# Side-chain substitutions in a nanobody designed against dUTP diphosphatase

A tyrosine, offering both an aromatic face and a polar hydroxyl, marked the site examined on the target, a bacterial dUTP diphosphatase. The binder was a 122-residue nanobody. All structures and outcomes were computational, so each verdict came from a prediction and not from an assay.

Target sequence: MKTRGFEVVSMYGTAGIYLPERKTGASTGYDFAAAESVEIAPGEGALVPTGVKAYMQPDEVLLIYIRSSTALKKHLMLLNSVGVIDADYYGNAENEGHIYIPLYNYGKKPVCIAVGERIAQGIFTHYLTVDGDTAGRGGKRTGGFGSTGNL

Starting nanobody: EVQLVESGGGVVQPGGSLRLSCAASGFTLKDYFMYWYRQAAGIERELIASIINSDITLYVDSVKGRFTISRDNSENTMYLQMNSLRAEDTGLYYCARSEFDGDTLRPTVDYWGQGTLVTVSS

Each variant was compared with the parent sequence, meaning the best design up to that point. Substitutions always refer to the binder, and numbering is sequential along each chain, following no antibody scheme.

## p.Thr104Phe

In models of the complex, the p.Thr104Phe variant bound less favorably than the parent sequence. An aromatic ring replaced a small polar side chain in CDR3, the third antigen-binding loop. Neither design could be placed reliably on the target, so contacts could not explain the result.

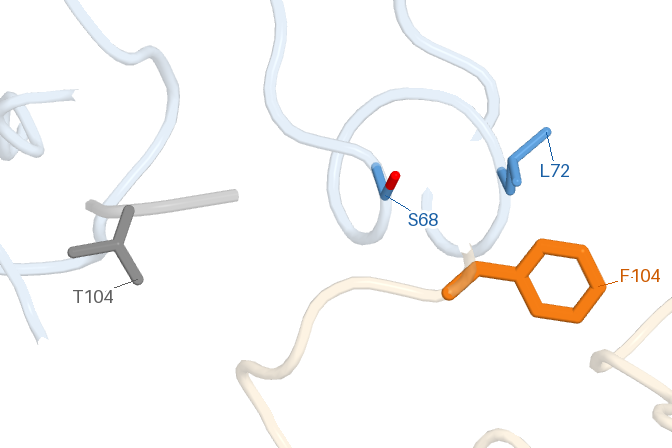
The p.Thr104Phe site with the old binder laid onto the new pose, showing the old side chain in gray, the new one in orange and target Ser68 and Leu72 in blue. Dashes in these pictures mark polar contacts in a single prediction; the text goes by what most predictions agree on, which may be fewer bonds.

## p.Glu99Arg

For the p.Glu99Arg variant, the predicted strength of binding stayed about the same. The binder's position was uncertain both before and after this charge reversal in CDR3, and the starting design remained the parent sequence.

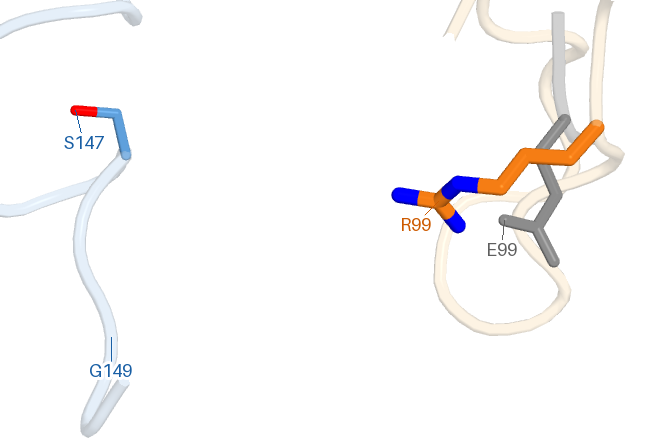
The p.Glu99Arg substitution with target Ser147 and Gly149.

## p.Gly102Tyr

According to the prediction, p.Gly102Tyr left the nanobody binding more tightly. A defined pose emerged, in which the new CDR3 tyrosine lay against target Leu47, Leu79, Asn80 and Pro102, with its backbone hydrogen-bonded to Asn80. The ring probably supplied contact surface that glycine lacked, and may also have restrained the loop. The substitution was carried forward.

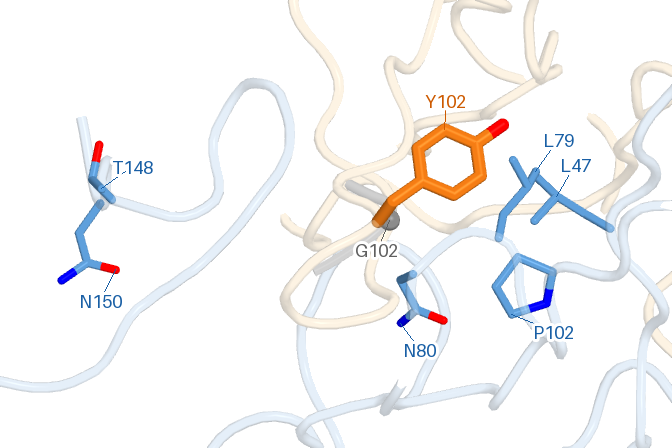
The p.Gly102Tyr substitution with target Leu47, Leu79, Asn80 and Pro102.

## p.Ile56Thr + p.Leu105Met

Together, p.Ile56Thr + p.Leu105Met greatly strengthened the modelled interaction. In CDR2, Ile56 had rested on target Glu36 and Pro49, whereas threonine only grazed Glu36, Ser37 and Val38. In CDR3, methionine kept leucine's contacts with target Gly83, Ile85 and Pro102 and exchanged Ile64 for Val84.

Elsewhere, binder Asn53 reached target Leu47, binder Leu58 met target Pro49, and binder Asp61 formed a main-chain hydrogen bond with target Met11. Binder Phe33 lost target Tyr100, and binder Lys64 lost its bond to target Met11. The gain may have reflected this wider resettling, and neither substitution could be credited alone. Both were retained.

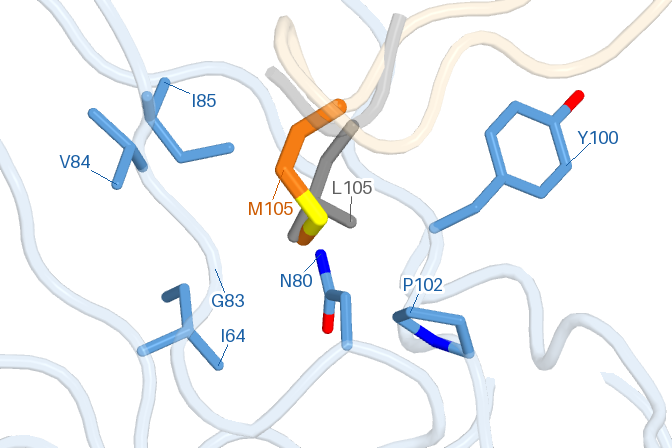
The p.Leu105Met substitution with target Ile64, Gly83, Val84, Ile85 and Pro102.

## p.Thr56Val + p.Arg106Lys

Once p.Thr56Val + p.Arg106Lys was introduced, the binder was expected to grip more loosely than the parent sequence. Valine pressed against target Glu36 and Val38, while the CDR3 lysine preserved arginine's salt bridge to target Asp88 and contact with Tyr89. Binder Phe33 and Ile52 gained target Tyr100 and Leu47, respectively, but binder Asn53 lost its hold on target Ala46 and Leu47. This variant could not separate the two effects.

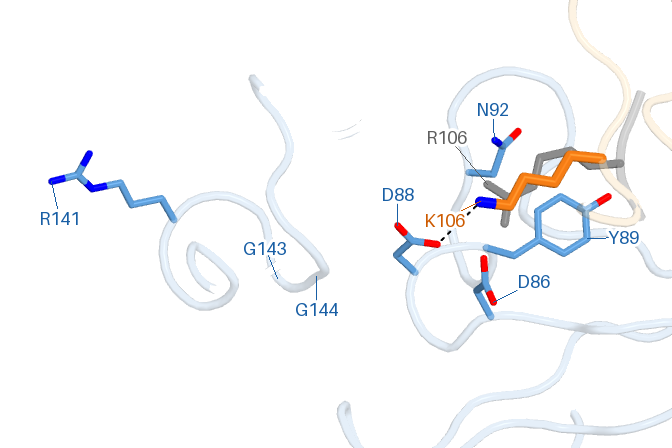
The p.Arg106Lys substitution with target Asp86, Asp88, Tyr89 and Asn92.

## p.Met105Ser

With p.Met105Ser, computed binding held steady. Serine gave up target Ile85 and Pro102 but stayed against Gly83 and Val84, and it hydrogen-bonded to target Asn80 and the Val84 backbone. These polar bonds plausibly compensated for the lost hydrophobic contact. Methionine remained in the parent sequence.

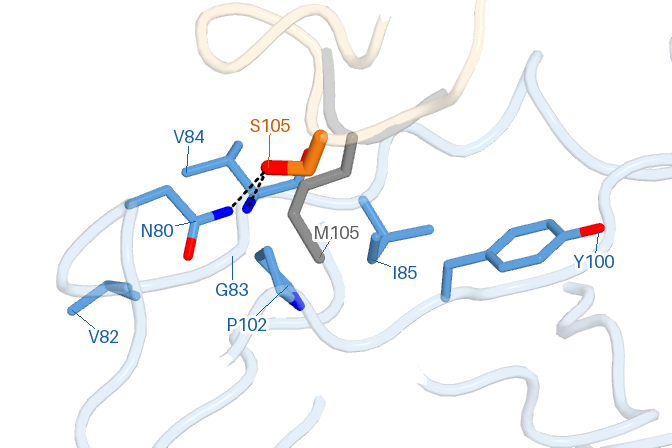
The p.Met105Ser substitution with target Asn80, Gly83, Val84, Ile85 and Pro102.

## p.Arg106Lys

In the modelled complex, the variant carrying p.Arg106Lys alone bound less favorably than the parent sequence. Lysine kept the interactions with target Asp88 and Tyr89 and even added a salt bridge to Asp86, so the contacts did not explain the decline. Arginine's broad, flat guanidinium group may have suited this acidic and aromatic patch better. Lysine could therefore have accounted for the earlier paired result.

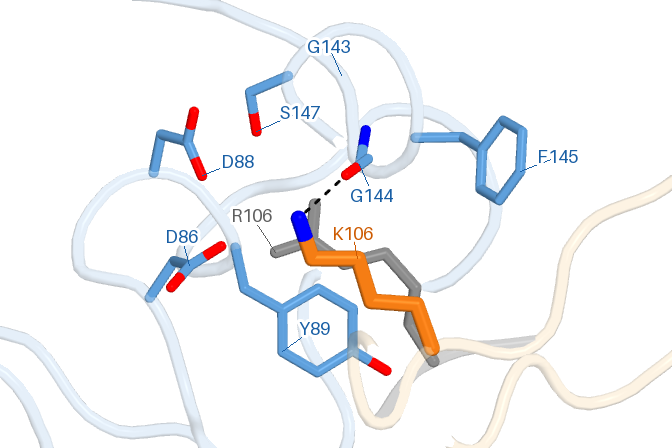
The p.Arg106Lys substitution with target Asp86, Asp88, Tyr89 and Phe145.

## p.Phe33Leu

For the p.Phe33Leu variant, the predicted strength of binding grew. Both side chains at this CDR1 position touched target Leu47, so no new partner accounted for the gain. The smaller aliphatic residue may simply have fitted there more comfortably. This variant became the parent sequence.

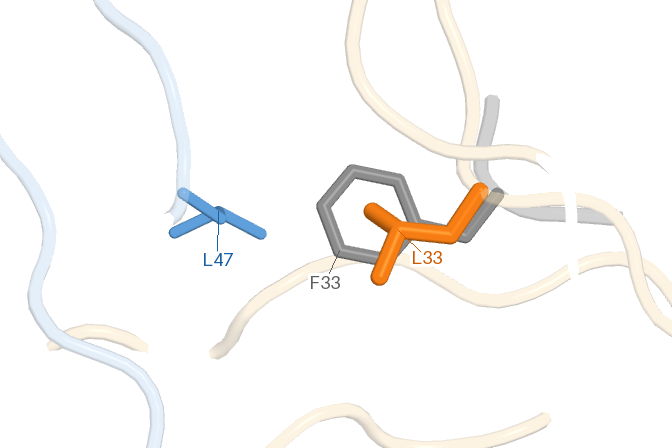
The p.Phe33Leu substitution with target Leu47.

## p.Thr104Phe + p.Arg106Thr

By the prediction, p.Thr104Phe + p.Arg106Thr left the nanobody binding far less tightly. Binder Thr104 had only brushed target Val84, whereas phenylalanine lay against Asp86. Threonine at position 106 still touched target Tyr89 but could not form the salt bridge to Asp88, and binder Asp61 lost its bond to target Met11. Removing the positive charge was a plausible cause, although the phenylalanine may also have contributed.

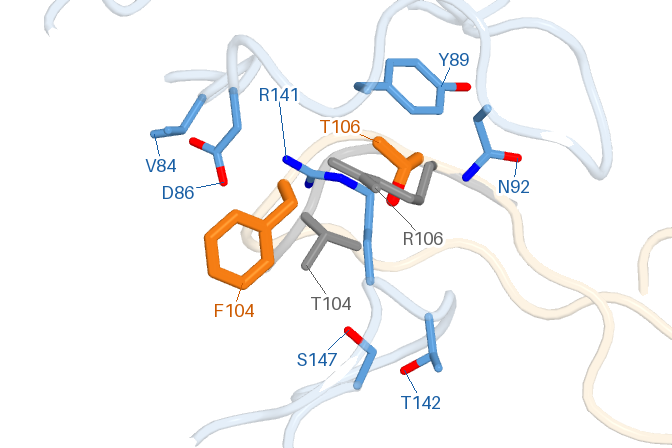
The p.Thr104Phe + p.Arg106Thr substitutions with target Val84, Asp86 and Tyr89.

## p.Met105Phe + p.Pro107Tyr

The combination p.Met105Phe + p.Pro107Tyr greatly weakened the computed interaction. Phenylalanine lost target Val84 but reached Leu78, Val82 and Ile101. Tyrosine kept proline's contact with target Tyr100, added Leu47, and made backbone hydrogen bonds to Tyr89 and Asn95. However, binder Leu33, Ile52 and Asn53 parted from target Leu47, Tyr100 and Ala46, respectively. A bulkier CDR3 appeared to gain contacts at the expense of the other loops.

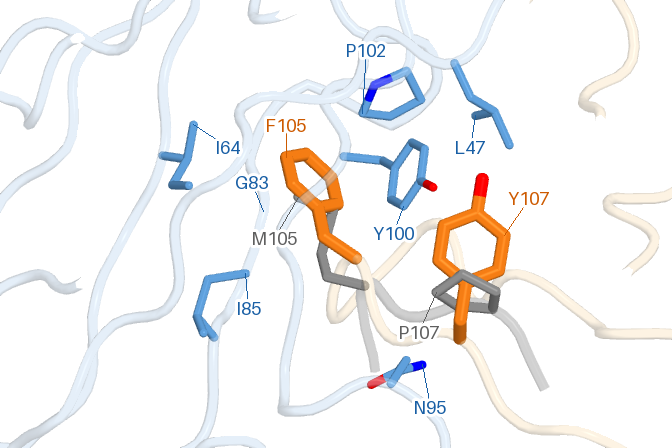
The p.Met105Phe + p.Pro107Tyr substitutions with target Leu47, Ile64, Ile85, Asn95 and Tyr100.

## p.Asn53Phe + p.Met105Phe

Once p.Asn53Phe + p.Met105Phe was introduced, the expected grip was far looser than that of the parent sequence. Binder Phe53 touched target Leu47 but lacked asparagine's hydrogen bond to that residue's backbone and its contact with Ala46. Binder Phe105 again reached further hydrophobic residues, while binder Leu33 and Ile52 again lost their partners. The recurrence cast suspicion on Phe105, although it was never tested alone.

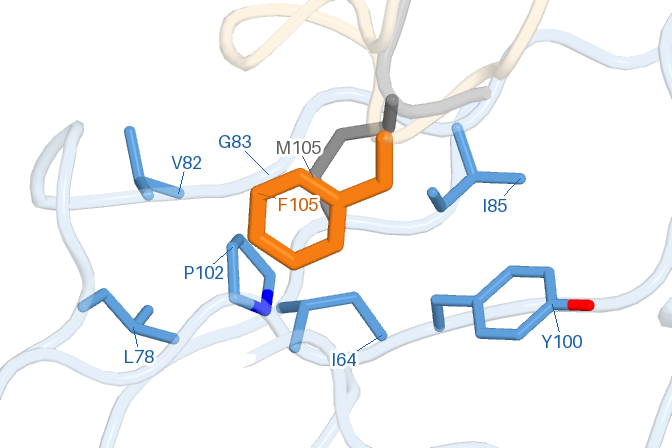
The p.Met105Phe substitution with target Ile64, Leu78, Val82, Ile85 and Pro102.

## p.Asp55Gly

With p.Asp55Gly, predicted binding deteriorated sharply. Neither residue at this CDR2 position made a lasting contact with the target, yet binder Leu33, Ile52 and Asn53 lost target Leu47, Tyr100 and Ala46, respectively. The effect was presumably indirect: aspartate may have supported a loop shape that the more flexible glycine did not maintain.

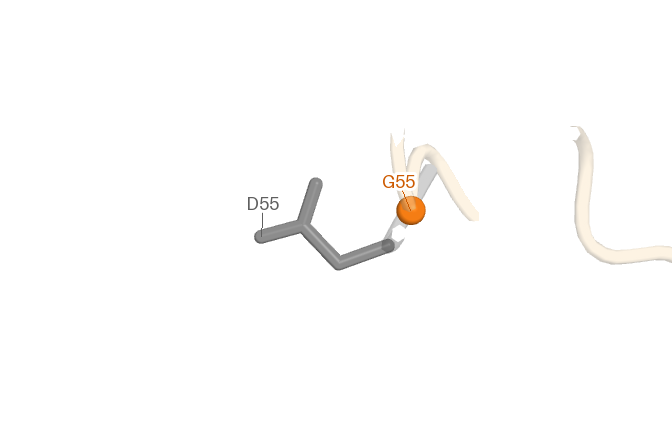
The p.Asp55Gly substitution, with no target residue near enough to be drawn.

## p.Val109Ile

In models of the complex, the p.Val109Ile variant bound about as favorably as the parent sequence. Isoleucine stayed against target Glu94, although the backbone hydrogen bond that valine had made to it disappeared. This CDR3 position seemed to tolerate a slightly larger branched side chain without benefiting, and valine was kept.

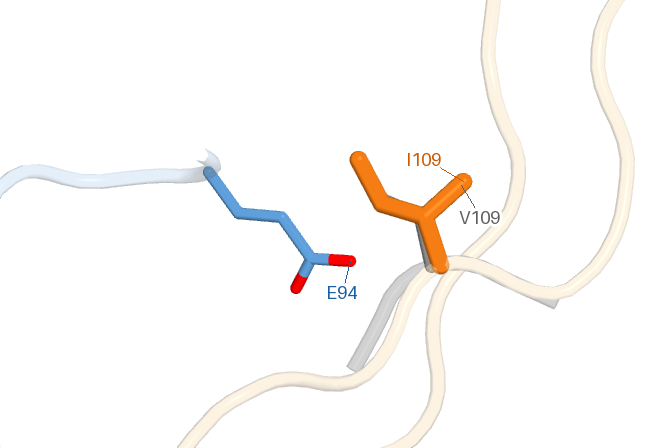
The p.Val109Ile substitution with target Glu94.

## p.Ile52Tyr

For the p.Ile52Tyr variant, the computed strength of binding shrank markedly. Isoleucine had rested on target Tyr100, whereas tyrosine lay against Ala46 and Leu47. Binder Asn53 lost both its contact with target Ala46 and its hydrogen bond to the Leu47 backbone, suggesting that the ring had displaced its CDR2 neighbor.

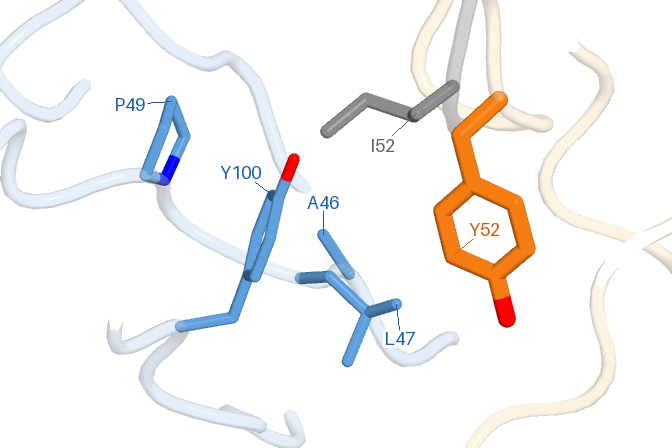
The p.Ile52Tyr substitution with target Ala46, Leu47, Pro49 and Tyr100.

## p.Thr56Ile + p.Met105Leu

As modelled, p.Thr56Ile + p.Met105Leu left the nanobody binding less tightly. Isoleucine touched target Glu36 and Val38, and leucine lost methionine's contact with target Val84. Binder Asp103 and Arg106 gained polar interactions, but binder Leu58 shifted from target Pro49 to Glu36, and binder Asp61 lost its bond to target Met11. Restoring these starting residues thus supported the threonine and methionine pair, again without separating their contributions.

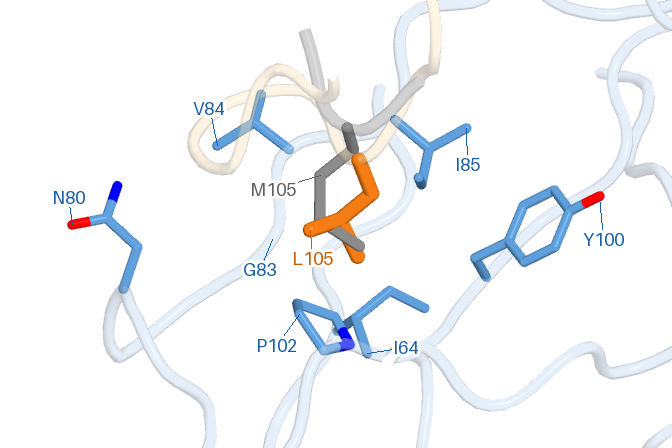
The p.Met105Leu substitution with target Ile64, Gly83, Val84, Ile85 and Pro102.

## The resulting design and the target's preferences

The best design overall carried p.Phe33Leu + p.Ile56Thr + p.Gly102Tyr + p.Leu105Met. It was predicted to bind far better than the starting nanobody, and its interface was modelled with confidence.

Final sequence: EVQLVESGGGVVQPGGSLRLSCAASGFTLKDYLMYWYRQAAGIERELIASIINSDTTLYVDSVKGRFTISRDNSENTMYLQMNSLRAEDTGLYYCARSEFDYDTMRPTVDYWGQGTLVTVSS

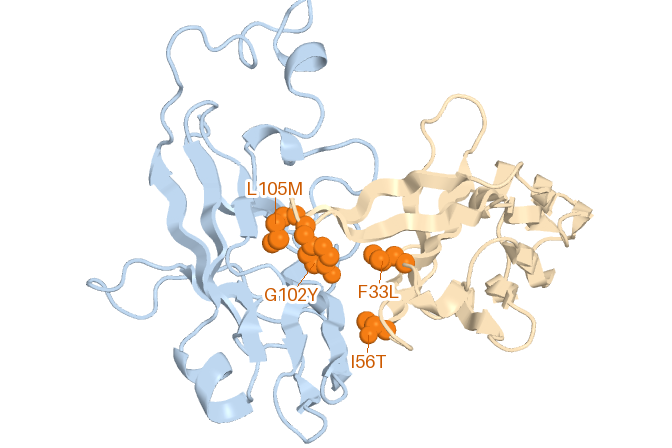
The whole final complex, with the target in pale blue, the binder in pale orange and the side chains that differ from the start as orange spheres.

In CDR3, the predictions favored tyrosine at position 102, against target Leu79, Asn80 and Pro102, and arginine at 106, beside target Asp88 and Tyr89. Position 105 faced target Gly83 to Ile85 and accepted either flexible methionine or hydrogen-bonding serine, while 109 accepted valine or isoleucine. Binder Phe100 and Pro107 covered target Tyr100.

In the other loops, the predictions favored aliphatic residues at 33 and 52, against target Leu47 and Tyr100, and asparagine at 53 for its bond to the target backbone. They also preferred aspartate at 55 and, alongside Met105, threonine at 56. The framework contributed untested contacts: binder Tyr37 bonded to the backbone of target Glu94, and binder Leu47, Val60 and Asp61 gathered around target Met11.

The models disfavored lysine at binder position 106, glycine at 55 and the aromatic residues tried at 33 and 52. Threonine at 106 and aromatic residues at 53, 104, 105 and 107 also fared poorly, though only in paired substitutions or uncertain poses. Overall, the predictions favored keeping all three loops seated together over enlarging the contact surface of any one.